# Antibody Fv variants against a bacterial helix-turn-helix transcriptional regulator

Target sequence: MVEKIFRSQCPISSGLDLFGDKWSLLIVRDLLYHSERTFKDFSQSSENISSARLADRLSKLEKSGFLTKSKHPTNKKVFLYHLTQKGRDLAPILAEFVCWSNKYLNDHISEESKLFAEQLKDNREQVLSKYQNP

Starting Fv: VH: QVQLVQSGAEVKKPGASVKVSCKGSGYNFVLYNIHWVRQAPGQRLEWIGEIDPLPFMKKYNQKFKGRVTLTVDISASTAYMELSSLRSEDTAVYYCARQESRGILAIWGQGTLVTVSS VL: DVVMTQSPLSLPVTPGEPASISCRSSQSLLYPDGYDYLNWYLQKPGQSPQLLIYGASNRASGVPDRFSGSGSGTDFTLKISRVEAEDVGVYYCMQATLNSVTFGQGTKVEIK

Folding the sequences together gives this model.
């Protein structure tokens, strides 16, 4: 059961209640790129999420059905995180962030990001399939 | 159709560097990761690393970390593997391979023999 | 690191007879998505590796149906129902998890 109470029946608001913080979609981004991550891997991202916020967001994302965790096969103190299909289906939302940022934040984003945005523009279905159906 | 064509054989002295190229054709180069795998004479296949052309993400076998550099030139649809501080045990055939979904390596280059001798 | 162990390392066979190659992984290759990240390759003399089986049991395009793969988790088997002369070479199992790629030692199949 989702423990978060939805503010309304608005689909935009309901999405924000689940993943509208500063961190949830970045956790999803990392799992789209790497398929499998540990807590330590997430903590080393360039956005510098604190351990407390990371633990909280991973727990909430798991409870909401975006990711699963399993114990590391050789270190039982370490969890391995993976996206569910529900989590992978956030890839189109992340793609719109990339396209919007390429249009309005062009002078800020990296050259690699601009090339990625052009691939989303020119080959959207193929690019999204890489992440939604790996 | 889909092909990976590698640069030609190289002969190097110990301590030198080598840069092997892998040109992809017949597909959209930026959508697929490229792996590098080598095989010394009579030995098993050995993974060196992989590169995602976008967003320029790399992974290396720890054995080679510090000596290997993986790069791409997107405009030329070409991946590169550079191995520095060459030793005689680096004598091998070096392959590139394109990753399909789920880590499947279905498309392989023809291989590049690198010989390291004094 | 994931260790891949093949058995046997040398497999002389009589043409027309079956062959079986075992592969064991030091950790489970069965991931929460329900997929086994285990592939089989054949390297014929002087050639690049060619994919035979992916996901433990799925034949790659163009691979004859005499090749079959089975197993899950840590133990996997490649079977050739009737070995032909063109099947000689070295067979490799490979794990392709997200952090690394590891090959087995190889099994040299040859006609006796």
């Amino acid at each position: 059961m989702v423990e978060k109470i939805f503010r309304s029946q608005c689909p935009i608001s309901s999405g924000l209640d689940l993943f509208g913080d500063k961190w949830s979609l970045l956790i999803v981004r990392d799992l789209l790129y790497h398929s499998e991550r540990t807590f330590k891997d997430f903590s080393q991202s360039s956005e510098n999420i604190s351990s407390a916020r990371l633990a909280d967001r991973l727990s909430k994302l798991e409870k909401s059905g975006f990711l699963t965790k399993s114990k590391h096969p050789t270190n039982k103190k370490v969890f391995l995180y993976h996206l569910t299909q529900k989590g992978r289906d956030l890839a189109p939302i992340l793609a719109e962030f990339v396209c919007w940022s390429n249009k309005y934040l062009n002078d800020h984003i990296s050259e690699e990001s601009k090339l990625f945005a052009e691939q989303l523009k020119d080959n959207r279905e193929q690019v999204l399939s890489k992440y939604q159906n790996p | 159709q889909v092909q990976l064509v590698q640069s030609g054989a190289e002969v190097k002295k110990p301590g030198a560097s080598v840069k092997v190229s892998c040109k992809g054709s017949g597909y959209n180069f930026v959508l697929y990761n490229i792996h590098w795998v080598r095989q010394a004479p009579g030995q098993r296949l050995e993974w060196i690393g992989e590169i995602d052309p976008l967003p320029f993400m790399k992974k290396y076998n720890q054995k080679f970390k510090g000596r290997v550099t993986l790069t791409v030139d997107i405009s030329a649809s070409t991946a590169y593997m550079e191995l520095s501080s060459l030793r005689s045990e680096d004598t091998a055939v070096y392959y590139c391979a394109r990753q399909e979904s789920r880590g499947i390596l279905a498309i392989w280059g023809q291989g590049t023999l690198v010989t390291v001798s004094s | 690191d994931v260790v891949m162990t093949q058995s046997p390392l040398s497999l002389p066979v009589t043409p027309g007879e079956p062959a079986s190659i075992s592969c064991r992984s030091s950790q489970s290759l069965l991931y929460p998505d329900g997929y086994d990240y285990l592939n089989w390759y054949l390297q014929k003399p002087g050639q690049s590796p060619q994919l035979l089986i992916y996901g433990a049991s799925n034949r790659a395009s163009g691979v004859p149906d005499r090749f079959s793969g089975s197993g899950s988790g840590t133990d996997f088997t490649l079977k050739i129902s009737r070995v032909e002369a063109e099947d000689v070479g070295v067979y490799y199992c490979m794990q392709a998890t997200l952090n690394s790629v590891t090959f087995g030692q190889g099994t040299k199949v040859e006609i006796k």

HC and LC mark residues of the antibody's heavy and light chains, and target residues carry no chain prefix. Numbering runs sequentially along each chain and follows no antibody scheme.

The site on the regulator is largely helical. In the starting complex, CDR-H2 lies against target Y33, H34, E112, L115 and F116, with HC D52 forming a salt bridge to K130. CDR-H1 meets Q119, Q126 and V127, while CDR-H3 reaches the C-terminal P134. The light chain contacts the loop residues S35 and E36, along with P73 and H82.

All structures and effects described here are computed predictions, untested by experiment. Each mutant is made from, and compared with, the best design so far, called the parent sequence.

## HC N28Q

The CDR-H1 mutant HC N28Q scores below the starting sequence and is set aside. The asparagine hydrogen-bonds to target Q119, whereas the glutamine cannot be placed with confidence. The amide is retained, but an extra methylene may carry it out of register with its partner.

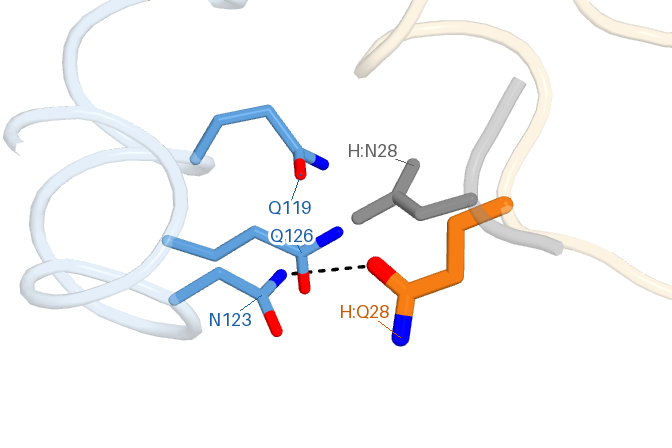
HC N28Q near target Q119, N123 and Q126, with the old side chain in gray, the new one in orange and target residues in blue. Only one of the repeated predictions is pictured each time, with dashes for its possible hydrogen bonds; some don't hold up in repeat predictions, and the text doesn't count them.

## HC S101K

With HC S101K, in CDR-H3, the Fv is predicted to bind more tightly. Serine simply rests against target P134. Lysine keeps that contact and adds hydrogen bonds to the S129 side chain and the backbone of S129 and N133. Its reach and charge probably suit the exposed carbonyls near the end of this helix. Although LC Y31 loses its hydrogen bond to E36, the mutation is carried forward.

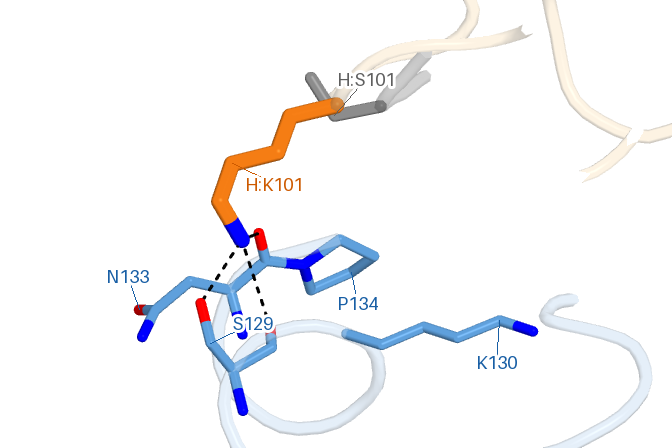
HC S101K beside target S129, K130, N133 and P134.

## HC N28L

HC N28L scores about level with the parent sequence, which stays as it is. The hydrogen bond to target Q119 gives way to packing against N123. Leucine resembles asparagine in length and branching, and its nonpolar contact may compensate for the polar one lost.

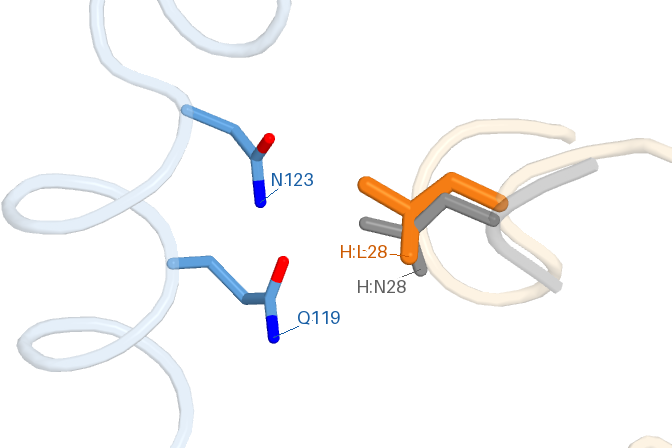
HC N28L with target Q119 and N123.

## HC M57I

The modelled interaction gets stronger with HC M57I in CDR-H2, and this mutation joins the parent sequence. Both side chains lie against target Y33 and H34, so the contacts alone do not explain the gain. Possibly the stiffer, β-branched isoleucine gives up less freedom on settling against these rings.

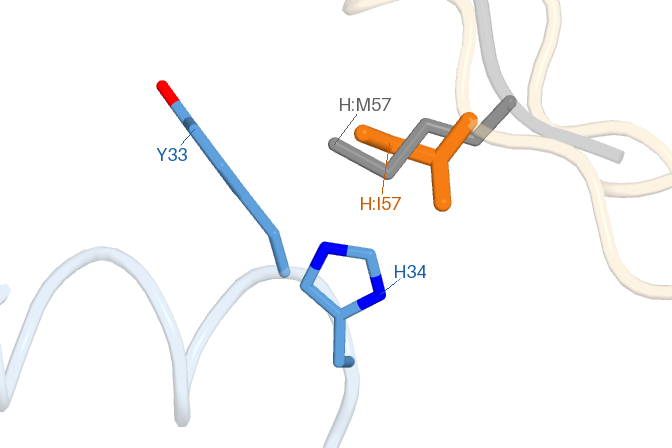
HC M57I next to target Y33 and H34.

## HC K101G

The HC K101G mutant is predicted to bind more weakly. Glycine only grazes target P134, and the lysine's hydrogen bonds to S129 and N133 disappear. Elsewhere, HC N33 gains a hydrogen bond to K130, HC R102 meets P134 and LC Y31 settles against H82. These additions apparently fail to replace the missing side chain, and lysine stays.

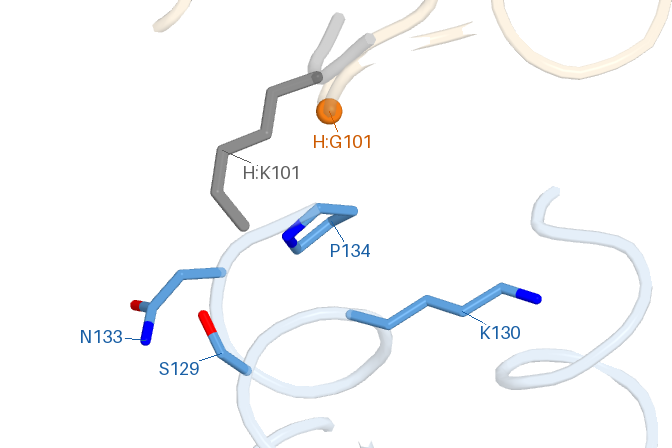
HC K101G with target S129, K130, N133 and P134.

## LC Y31R

In CDR-L1, LC Y31R leaves the modelled interaction essentially unchanged and is not adopted. In the parent sequence, the tyrosine has only marginal contact with target E36 and H82. Arginine just brushes H82 and forms no salt bridge with E36, so little seems to be lost or gained.

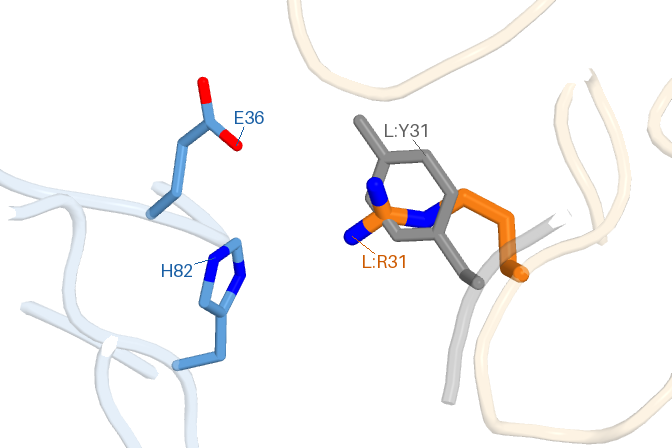
LC Y31R near target E36 and H82.

## HC K101N

HC K101N is inferior by the score, so the parent sequence keeps its lysine. Asparagine preserves the hydrogen bond to the target N133 backbone and the packing against P134, but loses the bonds to S129. A short, neutral amide seems unable to span this stretch as lysine does.

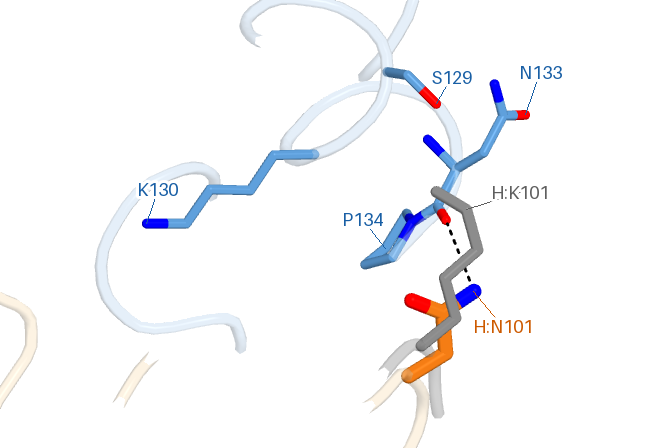
HC K101N alongside target S129, K130, N133 and P134.

## LC Q27V

Predicted binding is much the same after LC Q27V in CDR-L1, and glutamine is retained. Either residue rests against target P73, which suggests that this contact has no particular need for an amide.

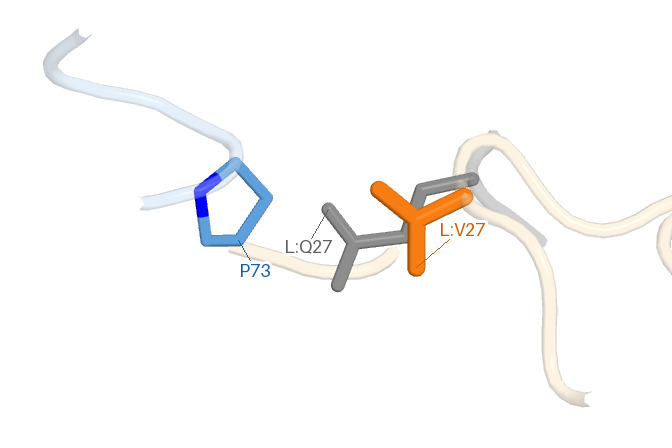
LC Q27V beside target P73.

## LC Y31F

The LC Y31F mutant scores on a par with the parent sequence and is not carried forward. Without the hydroxyl, the faint contacts with target E36 and H82 lapse, leaving the ring with no lasting partner. Together with the arginine mutant, this implies that the position contributes little in this background.

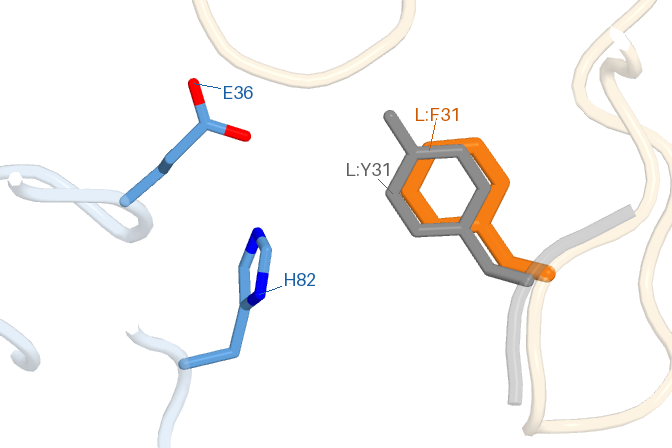
LC Y31F with target E36 and H82.

## HC L54Y

With HC L54Y in CDR-H2, the modelled interaction gets weaker, and leucine stays. Leucine sits against target E112, L115 and F116. Tyrosine keeps E112 and F116 but trades L115 for S113, to which it hydrogen-bonds. HC I74 picks up L115, while LC Q27 leaves P73. These scattered changes suggest that the larger ring shifts the fit, at a cost the new bond does not repay.

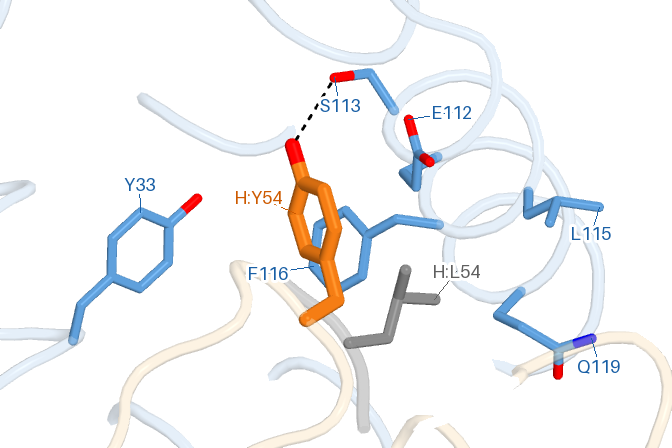
HC L54Y among target Y33, E112, S113, L115, F116 and Q119.

## HC I57S

HC I57S scores far below the parent sequence and is rejected. Where isoleucine packs against target Y33 and H34, the small, polar serine hardly reaches either. Given the methionine result as well, these rings appear to need substantial nonpolar cover, with isoleucine the best of the three residues tried.

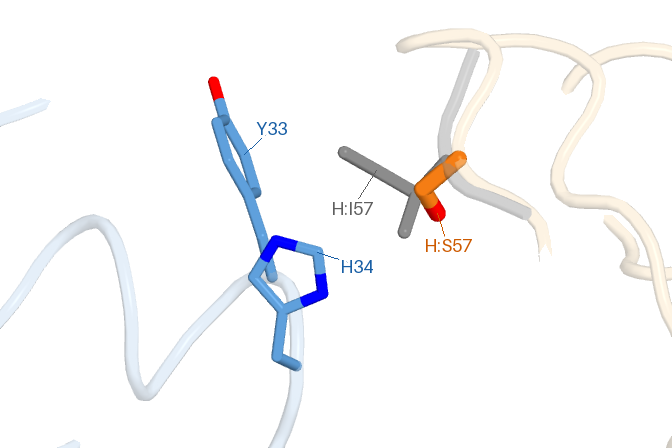
HC I57S next to target Y33 and H34.

## LC N99F

The CDR-L3 mutation LC N99F makes no appreciable difference to the score. Asparagine hydrogen-bonds to the side chain and backbone of target E36. Phenylalanine instead lies against H72 and L80, and LC Q27 loses its contact with P73. The exchange of polar bonds for packing seems roughly even, and the parent sequence stands.

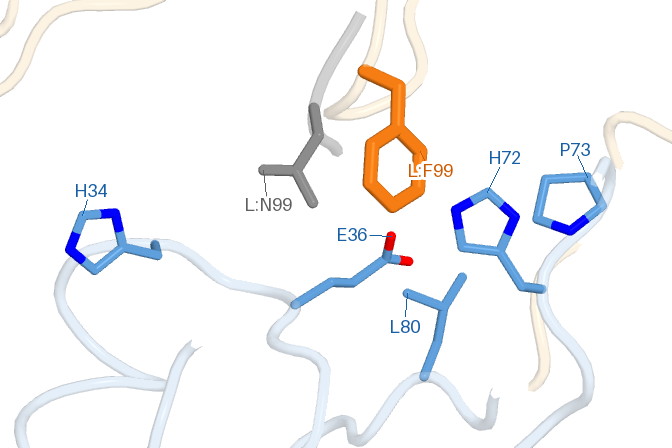
LC N99F among target H34, E36, H72, P73 and L80.

## HC N28E

The HC N28E mutant is predicted to bind much more weakly and is dropped. Glutamate loses the hydrogen bond to target Q119 and scarcely contacts it. HC K101 also loses its bond to the S129 backbone, although HC N33 gains one to K130. As with glutamine, the longer side chain may fit poorly where asparagine and leucine are accepted, and the negative charge may add a further penalty.

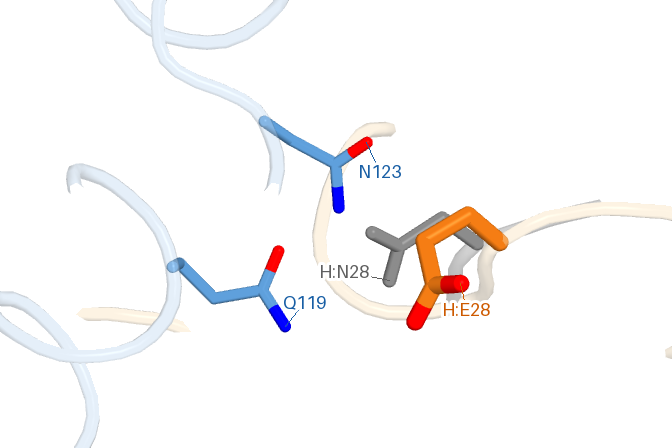
HC N28E near target Q119 and N123.

## HC P55I

HC P55I, in CDR-H2, is superior by the score and enters the parent sequence. Proline contacts only target Y33, whereas isoleucine also reaches F116 and Y131. New hydrogen bonds link HC N33 and the HC V30 backbone to K130, and HC D52 to Y131, while HC L54 lets go of L115. The gain probably reflects fuller packing of this aromatic cluster, perhaps helped by releasing proline's constraint on the loop.

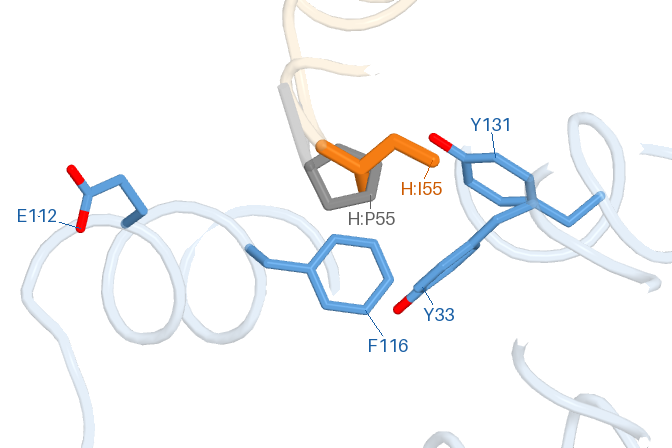
HC P55I with target Y33, E112, F116 and Y131.

## HC I55F

The modelled interaction gets far weaker with HC I55F, so isoleucine remains. Phenylalanine contacts the same target residues, Y33, F116 and Y131, but the HC V30 backbone loses its hydrogen bond to K130 and HC L54 parts from V127. A space that accommodates isoleucine may be too tight for a rigid ring, which would then displace its neighbours.

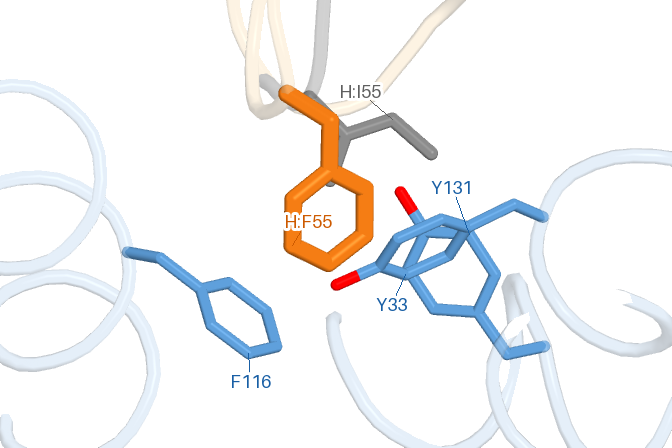
HC I55F beside target Y33, F116 and Y131.

## LC T97I

LC T97I, in CDR-L3, scores about the same as the parent sequence and is not kept. Neither threonine nor isoleucine makes persistent contact with the target. Nearby LC N99 loses a hydrogen bond to E36, apparently at little cost.

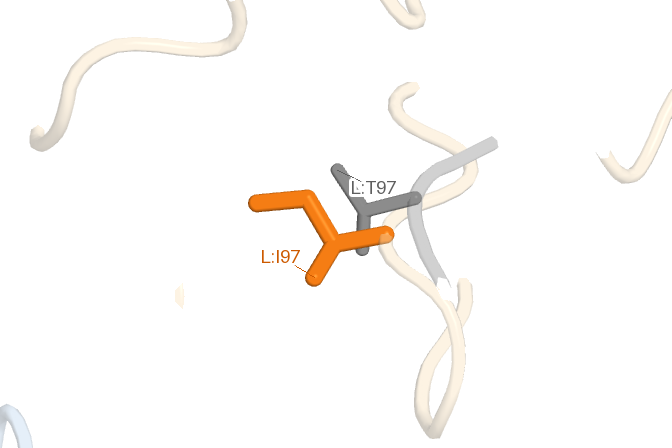
LC T97I, with no target residue close enough to be drawn.

## HC P55I, M57I and S101K together

The best design of the series carries HC P55I, M57I and S101K, with the light chain unchanged. It scores far above the starting sequence, and its interface is predicted with confidence.

Final Fv: VH: QVQLVQSGAEVKKPGASVKVSCKGSGYNFVLYNIHWVRQAPGQRLEWIGEIDPLIFIKKYNQKFKGRVTLTVDISASTAYMELSSLRSEDTAVYYCARQEKRGILAIWGQGTLVTVSS VL: DVVMTQSPLSLPVTPGEPASISCRSSQSLLYPDGYDYLNWYLQKPGQSPQLLIYGASNRASGVPDRFSGSGSGTDFTLKISRVEAEDVGVYYCMQATLNSVTFGQGTKVEIK

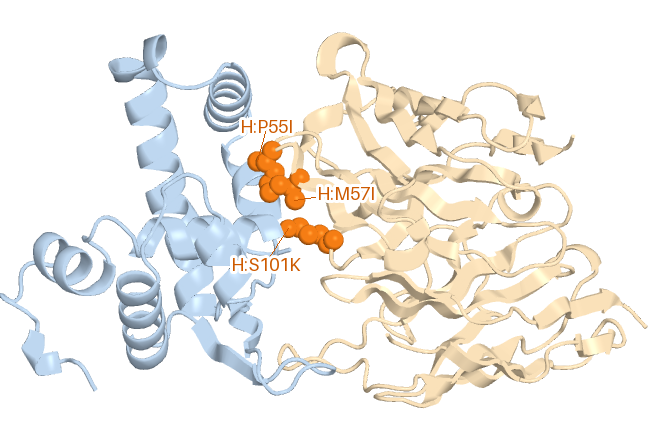
The whole final complex, with the target in pale blue, the Fv in pale orange and the side chains that differ from the start as orange spheres.

## What the target asks of a binder

The predictions favour an interface carried by the heavy chain, with medium-sized aliphatic residues against the target's rings. HC I55 meets Y33, F116 and Y131, HC I57 covers Y33 and H34, and HC L54 lies against F116, Q119, V127 and Y131.

Around this core, they favour polar groups of suitable reach. Target K130 is held by HC D52, HC N33 and the HC V30 backbone, while the long, cationic HC K101 bonds to S129 and N133. At HC 28, asparagine and the similarly sized leucine serve about equally. LC 27, 31, 97 and 99 tolerate the mutations tried without benefiting from them.

The predictions argue against aromatic bulk at HC 54 and especially HC 55, a small polar residue at HC 57, and short, neutral residues at HC 101. At HC 28, they disfavour glutamine and, much more strongly, glutamate.